Client: The target is a DUF2917 family protein from Collimonas: MTPTYRGKTMKSENISHLLTRAHTHDVVYLAEDQTISIQKALKQGERIKCLSGLLWITAENFKGDIFLNENKDVEMHGAKHIVITALKPSSFTYEQATV

The starting binder is a nanobody, numbered sequentially along its chain: QVQLVESGGGLVQAGDSLRLSCAASGLTSSIDIMGWFRQAPGREREFVASIKTDGTPNYGTDSVKGRFAISRDNAKNTMYLQMNSLKPEDTAVYYCAALVSSSSGGGQIYWGQGTQVTVSS

Modelled complex:
Amino acid sequence: MTPTYRGKTMKSENISHLLTRAHTHDVVYLAEDQTISIQKALKQGERIKCLSGLLWITAENFKGDIFLNENKDVEMHGAKHIVITALKPSSFTYEQATV
Amino acid sequence: QVQLVESGGGLVQAGDSLRLSCAASGLTSSIDIMGWFRQAPGREREFVASIKTDGTPNYGTDSVKGRFAISRDNAKNTMYLQMNSLKPEDTAVYYCAALVSSSSGGGQIYWGQGTQVTVSS
Repeated sequence: MTPTYRGKTMKSENISHLLTRAHTHDVVYLAEDQTISIQKALKQGERIKCLSGLLWITAENFKGDIFLNENKDVEMHGAKHIVITALKPSSFTYEQATV
Repeated sequence: QVQLVESGGGLVQAGDSLRLSCAASGLTSSIDIMGWFRQAPGREREFVASIKTDGTPNYGTDSVKGRFAISRDNAKNTMYLQMNSLKPEDTAVYYCAALVSSSSGGGQIYWGQGTQVTVSS
């Protein structure tokens, strides 16, 4: 299964690049076991909202793992090397954190 | 190409200890994080513990904290789970997982075949 962004099937490498530059509300779809790694986090932080499925989220400089079920979100500030992994077929949004 | 092999499972009595091992091979890059999940019959996979490259652990529910200890030998690409004071409710197939990602944003989680842990009362 290949990740999907803005209705187009894309490799996860391409999606992670778009997420860091576009700051969009578009939905990313991940098949089970698919992973996106984001090396350059957003300057003001990011908000990740799980719309469906189950996400395993880690960051290099964070102590805890984050597990997001459907309709849950997390804000991360100062995160490095964010890794988002779908433990089930999942969808999420990735956007700049609100103040 | 990446392969994870679990070992150390078995049948034990309540109160016993077991040490699980997970060895990774076939790597072309470093593993970002390794972890253990478990699955009992008829239940969803449950997070048990994870460990980052720098050795920072994370544990699942309160029932696991204080009884289980995760550790990692990066030179051997091997992770361990020391399970103490085992209870019948710990009975499950334990799966090793490894997150391998690249700086370009691609990546994959890899799973082992699982090792059975059975704790009799």

Consultant: Every structure and outcome here is a model's prediction, and none is an experimental measurement.

Client: What does K52R+G105R do?

Consultant: It scores far below the starting design. Originally, binder Lys52 hydrogen-bonds to the backbone of target Ala59 and Phe62, and binder Gly105 pairs backbone to backbone with target Ser37. The variant cannot be placed reliably, so whether either arginine is too bulky remains a guess.

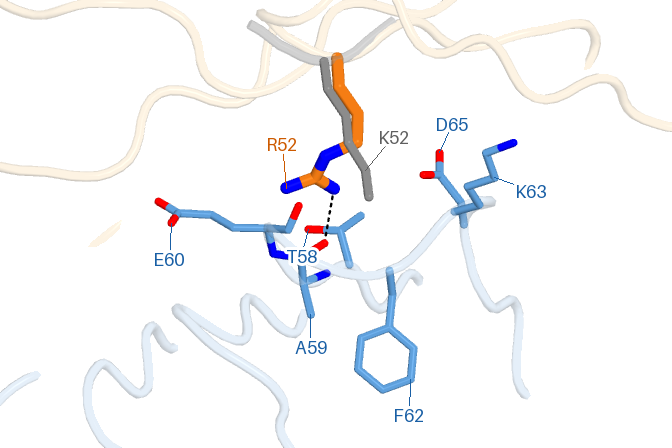
K52R near target Ala59 and Phe62, with the old side chain gray, the new one orange and target residues blue. Throughout, dashed lines are the polar contacts of just the one model drawn; some don't hold up in repeat predictions, and the text doesn't count them.

Client: How about I33R+P57T?

Consultant: This ranks higher and becomes the incumbent. In the binder's CDR1, Ile33 simply rests against target Trp56. Arg33 keeps that contact and adds target Thr58, a hydrogen bond to the Ala59 backbone and a salt bridge with Asp65. Its long stem and charged tip plausibly suit an aromatic surface beside an acidic loop. Binder position 57 only grazes target Lys63 either way, so arginine is the likelier contributor.

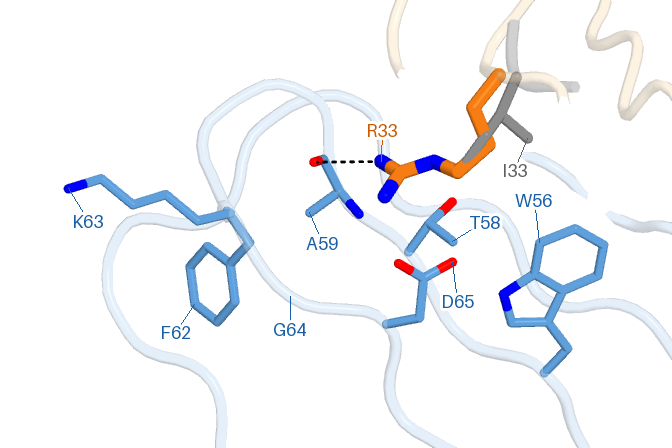
I33R with target Trp56, Thr58, Ala59 and Asp65.

Client: And G105Y+Q108D on that incumbent?

Consultant: Predicted binding is much weaker. In the binder's CDR3, Tyr105 lies against target Glu13 and gives up glycine's backbone pairing with Ser37. Binder Asp108, like the glutamine before it, hardly meets the target. The pairing may depend on glycine's flexibility.

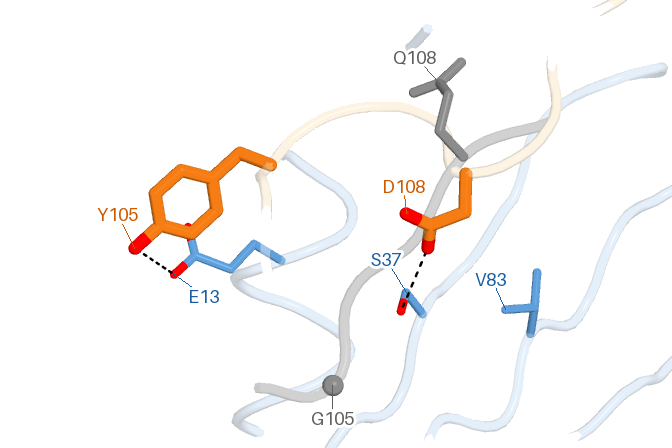
G105Y+Q108D near target Glu13 and Ser37, with the old binder overlaid on the new pose.

Client: What happens with D32N+G106M?

Consultant: The variant is inferior by the score. Binder Asn32 loses aspartate's hydrogen bond to target Thr58, while binder Met106 trades a backbone bond with target Ser37 for contacts with Pro3 and Ser12. CDR3 gains backbone bonds to target Asp33 and Thr35, but these apparently fail to compensate.

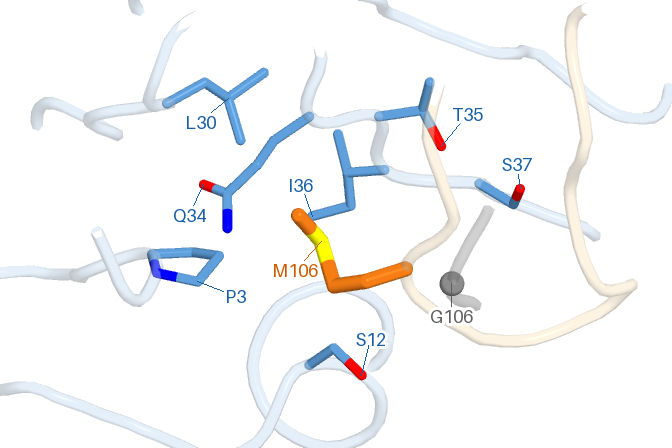
G106M among target Pro3, Ser12, Thr35 and Ser37.

Client: What about N58Y+Q108Y?

Consultant: The pair is expected to hurt considerably. Binder Asn58, in CDR2, hydrogen-bonds to target Asp65, whereas tyrosine just leans on Gly64 and Asp65. Binder Tyr108 reaches target Asp33 and Gln34, but binder Arg33 loses its bond to target Ala59. A ring at 58 may crowd this loop.

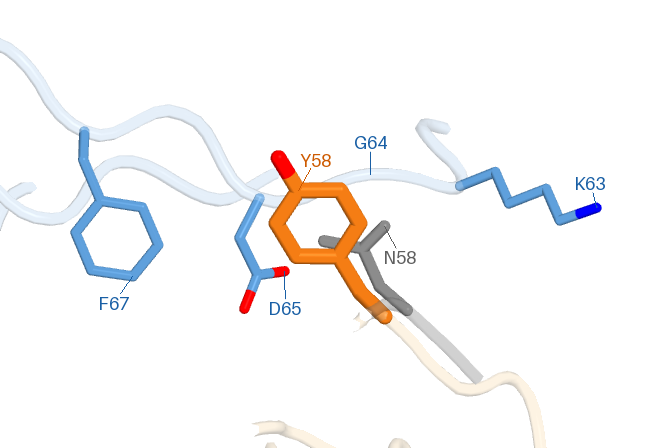
N58Y beside target Gly64 and Asp65.

Client: How does S103G+S104T fare?

Consultant: It ranks far lower. Binder position 103 skims target Gln39 before and after, and binder Thr104 turns serine's faint contacts into a hydrogen bond with target Glu13. These contacts do not explain the drop.

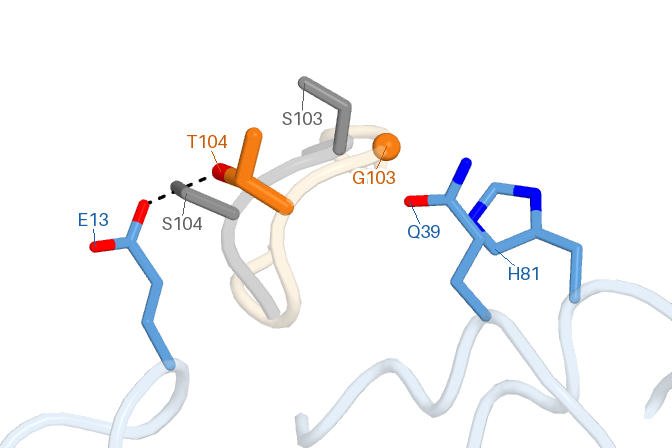
S103G+S104T near target Glu13 and Gln39.

Client: And R33V+T56I?

Consultant: It scores below the incumbent. Binder Val33 still meets target Trp56 and Thr58, but cannot supply arginine's bond to Ala59 or its salt bridge with Asp65. Binder Ile56 also sits more loosely against target Lys63 than threonine does. Either loss could matter.

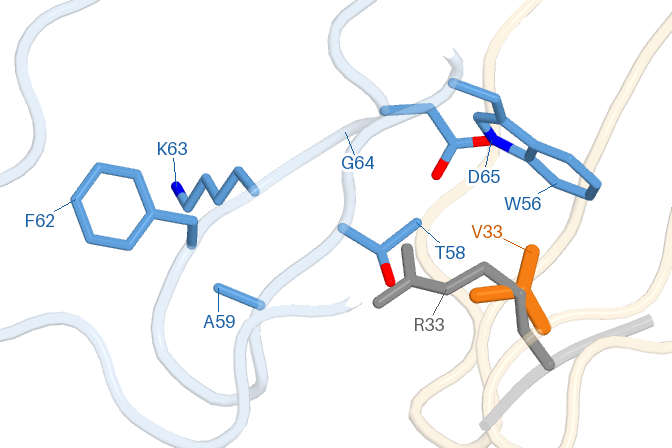
R33V facing target Trp56, Thr58, Ala59 and Asp65.

Client: What comes of R33P+T57N?

Consultant: Predicted binding is weaker. Binder Pro33 retains target Trp56 and Thr58 while dropping arginine's polar links, and binder Asn57 loses threonine's marginal touch on target Lys63. Together with the valine result, this suggests that nonpolar contact alone leaves position 33 underused.

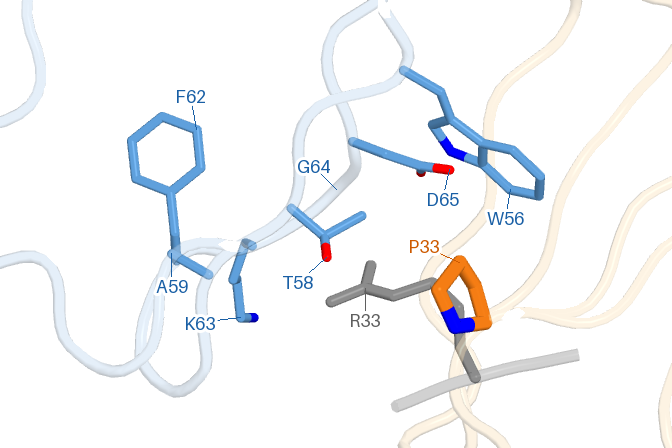
R33P with target Trp56, Thr58, Ala59 and Asp65.

Client: How about S102R+G107L?

Consultant: By the score it is greatly inferior. Binder Arg102 forms a salt bridge with target Glu13 but forfeits serine's backbone bonds to Ser37 and Gln39. Binder Leu107, unlike the loosely engaged glycine, bonds through its backbone to target Thr35 and Ser37 and reaches Val83, which binder Leu99 loses. The larger residues may displace CDR3.

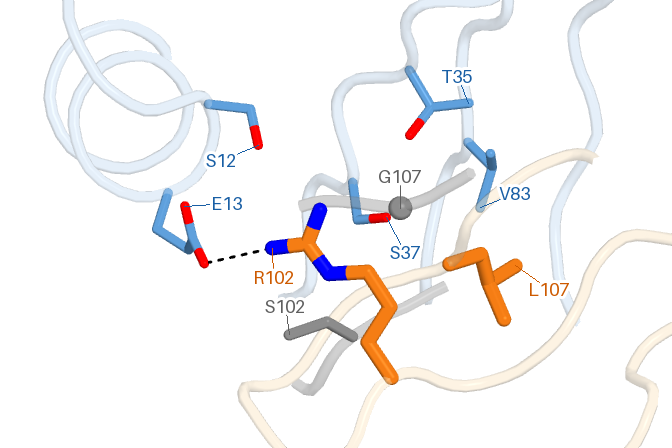
S102R+G107L near target Glu13, Thr35, Ser37 and Val83.

Client: What does L99Y+S104A give?

Consultant: A variant that ranks far lower, with no dependable binding position. Binder Leu99 normally sits against target Trp56 and Val83, while binder Ser104 is peripheral. Tyrosine may be too large for that hydrophobic patch, though no new contacts can be read to check this.

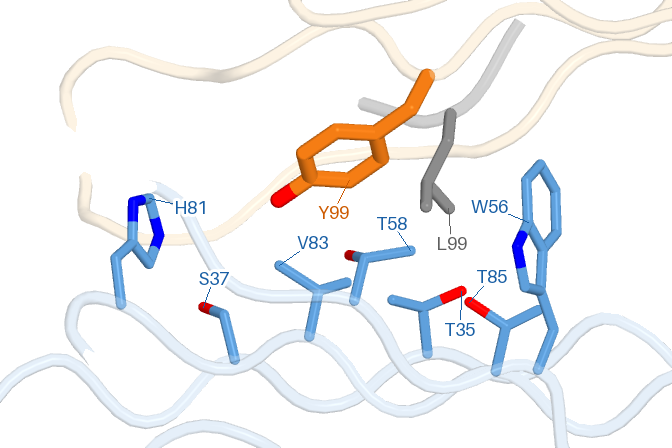
L99Y near target Trp56 and Val83, with the variant overlaid on the earlier design's pose.

Client: And S50G+T56S?

Consultant: It scores far below the incumbent, and the model settles on no clear complex. Glycine removes the hydroxyl that binder Ser50 offers target Asp65, and serine removes a methyl from binder Thr56, which lies against target Lys63. Both swaps probably weaken CDR2's hold on that loop.

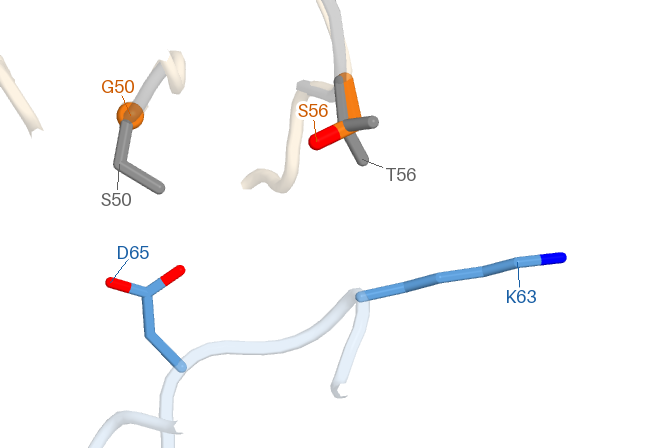
S50G+T56S near target Lys63 and Asp65, with the variant overlaid on the earlier design's pose.

Client: What about L99V+S103D?

Consultant: It ranks about level, so the incumbent stays. Binder Val99 keeps target Trp56 but loses Val83, and binder Asp103 is as peripheral as serine. Binder Arg33 exchanges its links to target Ala59 and Asp65 for hydrogen bonds to Thr58 and the Trp56 backbone, perhaps an even trade.

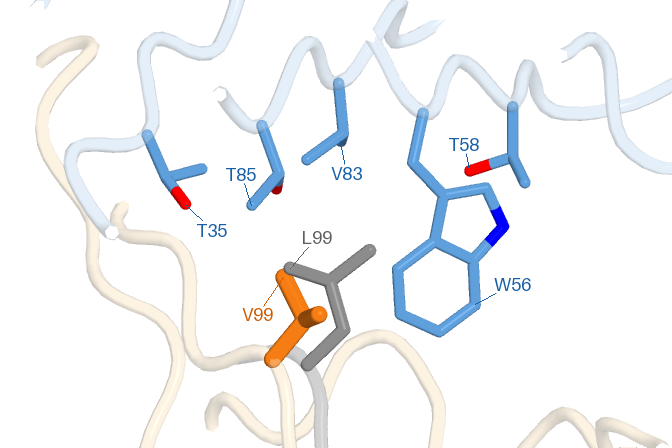
L99V beside target Trp56 and Val83.

Client: How does D32F+G105D come out?

Consultant: Predicted binding is far weaker. Binder Phe32 replaces the hydrogen bond to target Thr58 with contacts to Glu60 and Val83. Binder Asp105 abandons the pairing with target Ser37, bonds to Ser12 and lands near Glu13, where the two negative charges probably repel.

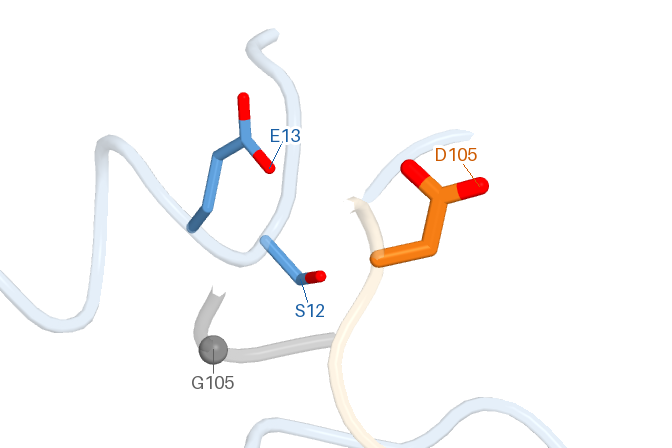
G105D near target Ser12 and Glu13, with the old binder overlaid on the new pose.

Client: And D32Y+S50D?

Consultant: This is expected to hurt. Binder Tyr32 preserves the hydrogen bond to target Thr58 and adds Glu60 and Val83. Binder Asp50, however, puts a negative charge beside target Asp65, where serine makes a hydrogen bond. That repulsion is the more obvious suspect.

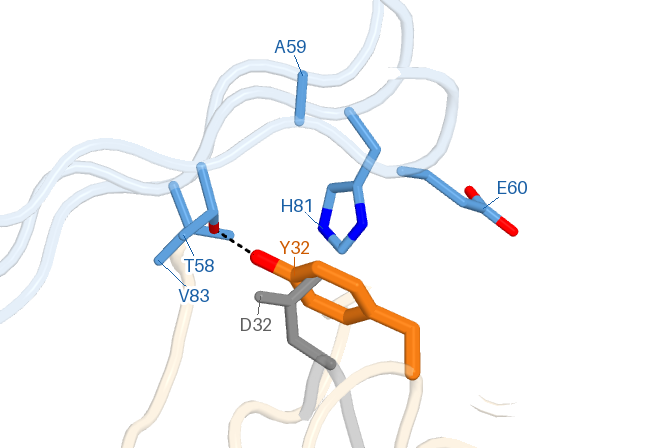
D32Y with target Thr58, Glu60 and Val83.

Client: What happens with N58R+G107H?

Consultant: The variant ranks much lower. Binder Arg58 loses asparagine's bond to target Asp65 and rests on Gly64 without forming a salt bridge. Binder His107 engages target Thr35, Ser37, His81 and Val83, far more than glycine does, yet binder Arg33 loses target Ala59. Bulk at either site may disturb the fit.

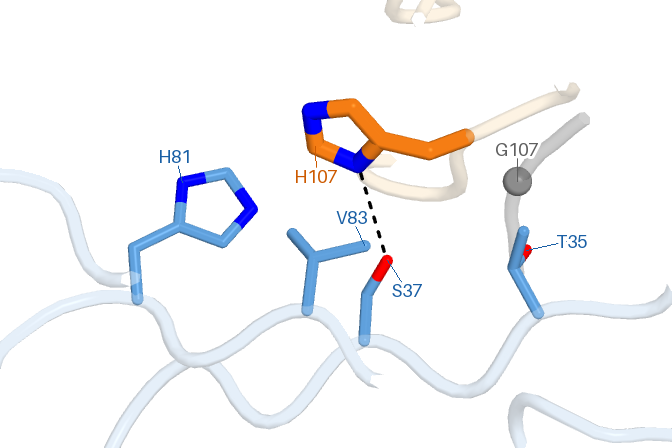
G107H among target Thr35, Ser37, His81 and Val83.

Client: How about N58T+L99V?

Consultant: It is superior by the score, and both swaps carry forward. Binder Thr58 only brushes the target's Lys63 to Asp65 stretch, so asparagine's hydrogen bond appears dispensable. Binder Val99 holds both target Trp56 and Val83, as leucine does, and binder Arg33 gains a bond to the target's Lys63 backbone. Compact residues may let the surfaces settle together, but neither swap is seen alone.

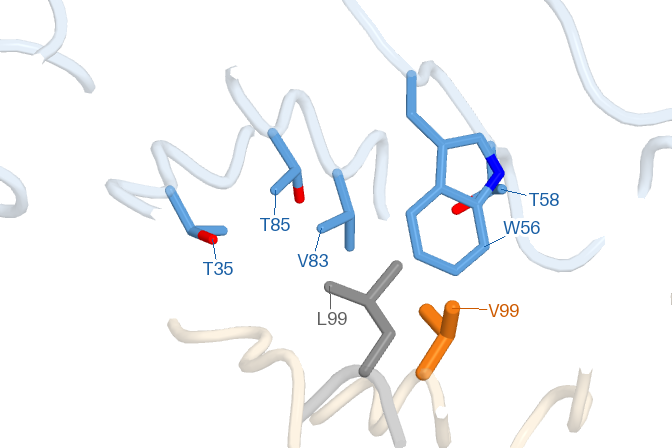
L99V against target Trp56 and Val83.

Client: What does S101Y+I109A do to that incumbent?

Consultant: Predicted binding is stronger, making this the new incumbent. Binder Ser101 scarcely reaches target Glu60 and His81, whereas tyrosine lies against both and hydrogen-bonds to the Glu60 backbone. Binder Ala109 keeps target Thr85 but gives up isoleucine's contacts with Thr35, Trp56 and Val83. Tyrosine's reach plausibly outweighs that loss, or the smaller alanine may help CDR3 reseat.

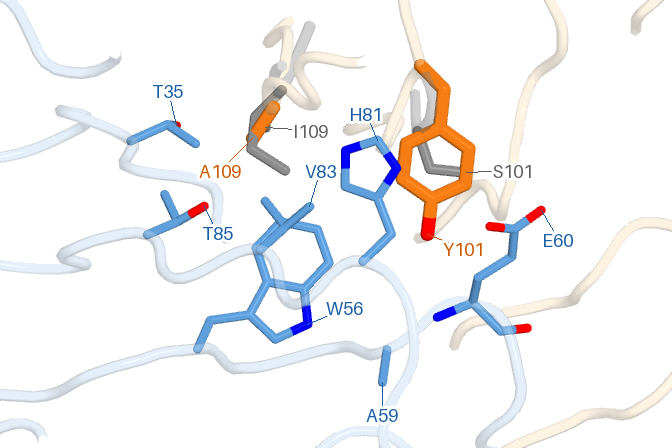
S101Y+I109A with target Trp56, Glu60, His81 and Thr85.

Client: And T53R+G106S?

Consultant: The score is essentially unchanged, and neither swap is kept. Binder position 53 has no lasting contact as threonine or arginine. Binder Ser106, like glycine, only skims target Ser37 and His81, with a faint added touch on Glu13. Such marginal involvement fits the tie.

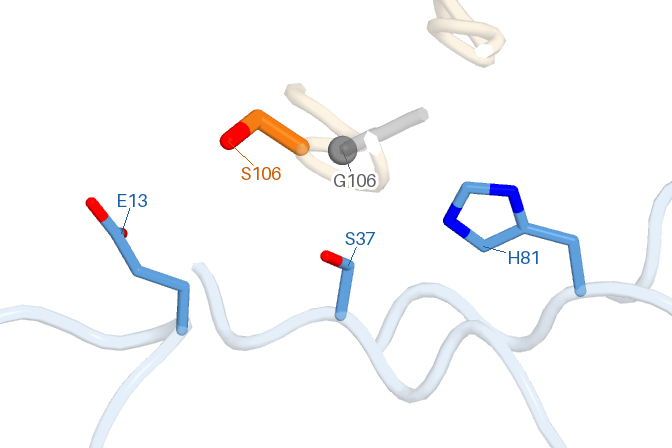
G106S near target Glu13, Ser37 and His81.

Client: Which design is best overall?

Consultant: The one carrying I33R+P57T+N58T+L99V+S101Y+I109A, which scores far above the start and has a confidently predicted interface: QVQLVESGGGLVQAGDSLRLSCAASGLTSSIDRMGWFRQAPGREREFVASIKTDGTTTYGTDSVKGRFAISRDNAKNTMYLQMNSLKPEDTAVYYCAAVVYSSSGGGQAYWGQGTQVTVSS

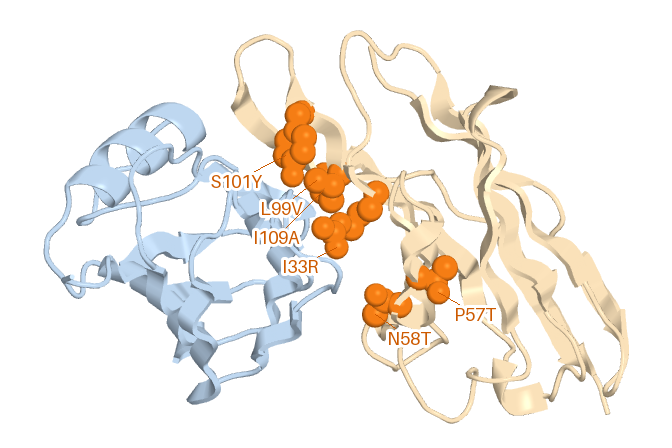
The final complex, with the target pale blue, the binder pale orange and side chains that differ from the start as orange spheres.

Client: What does this target want from a binder?

Consultant: The predictions favor covering target Trp56 and its neighbors Phe67, Val83, Thr85 and Leu87 with nonpolar groups. The binder supplies aromatic Phe37, Phe47 and Trp111 from its framework, and compact Ala97, Val99 and Ala109 from CDR3.

The target's Ala59 to Asp65 stretch favors hydrogen-bond donors and positive charge. Binder Arg33 and Lys52 bond to its backbone, Arg33 and Ser50 engage Asp65, and Thr56 lies against Lys63. Binder Tyr101 spans target Glu60 and His81, while the backbones of binder Gly105 and Gly107 hold target His81, with Gly107 also reaching Ser37. Salt bridges join binder Glu44 to target Lys88, and binder Arg45 to target Glu32 and Asp33.

Since swaps come in pairs, individual blame is inferred. Still, the predictions disfavor acids beside target Asp65 or Glu13, short nonpolar residues at binder position 33, and bulky ones at 58, 99, 105 or 107. They favor keeping those CDR3 glycines, because extra contacts there repeatedly accompany a lower rank.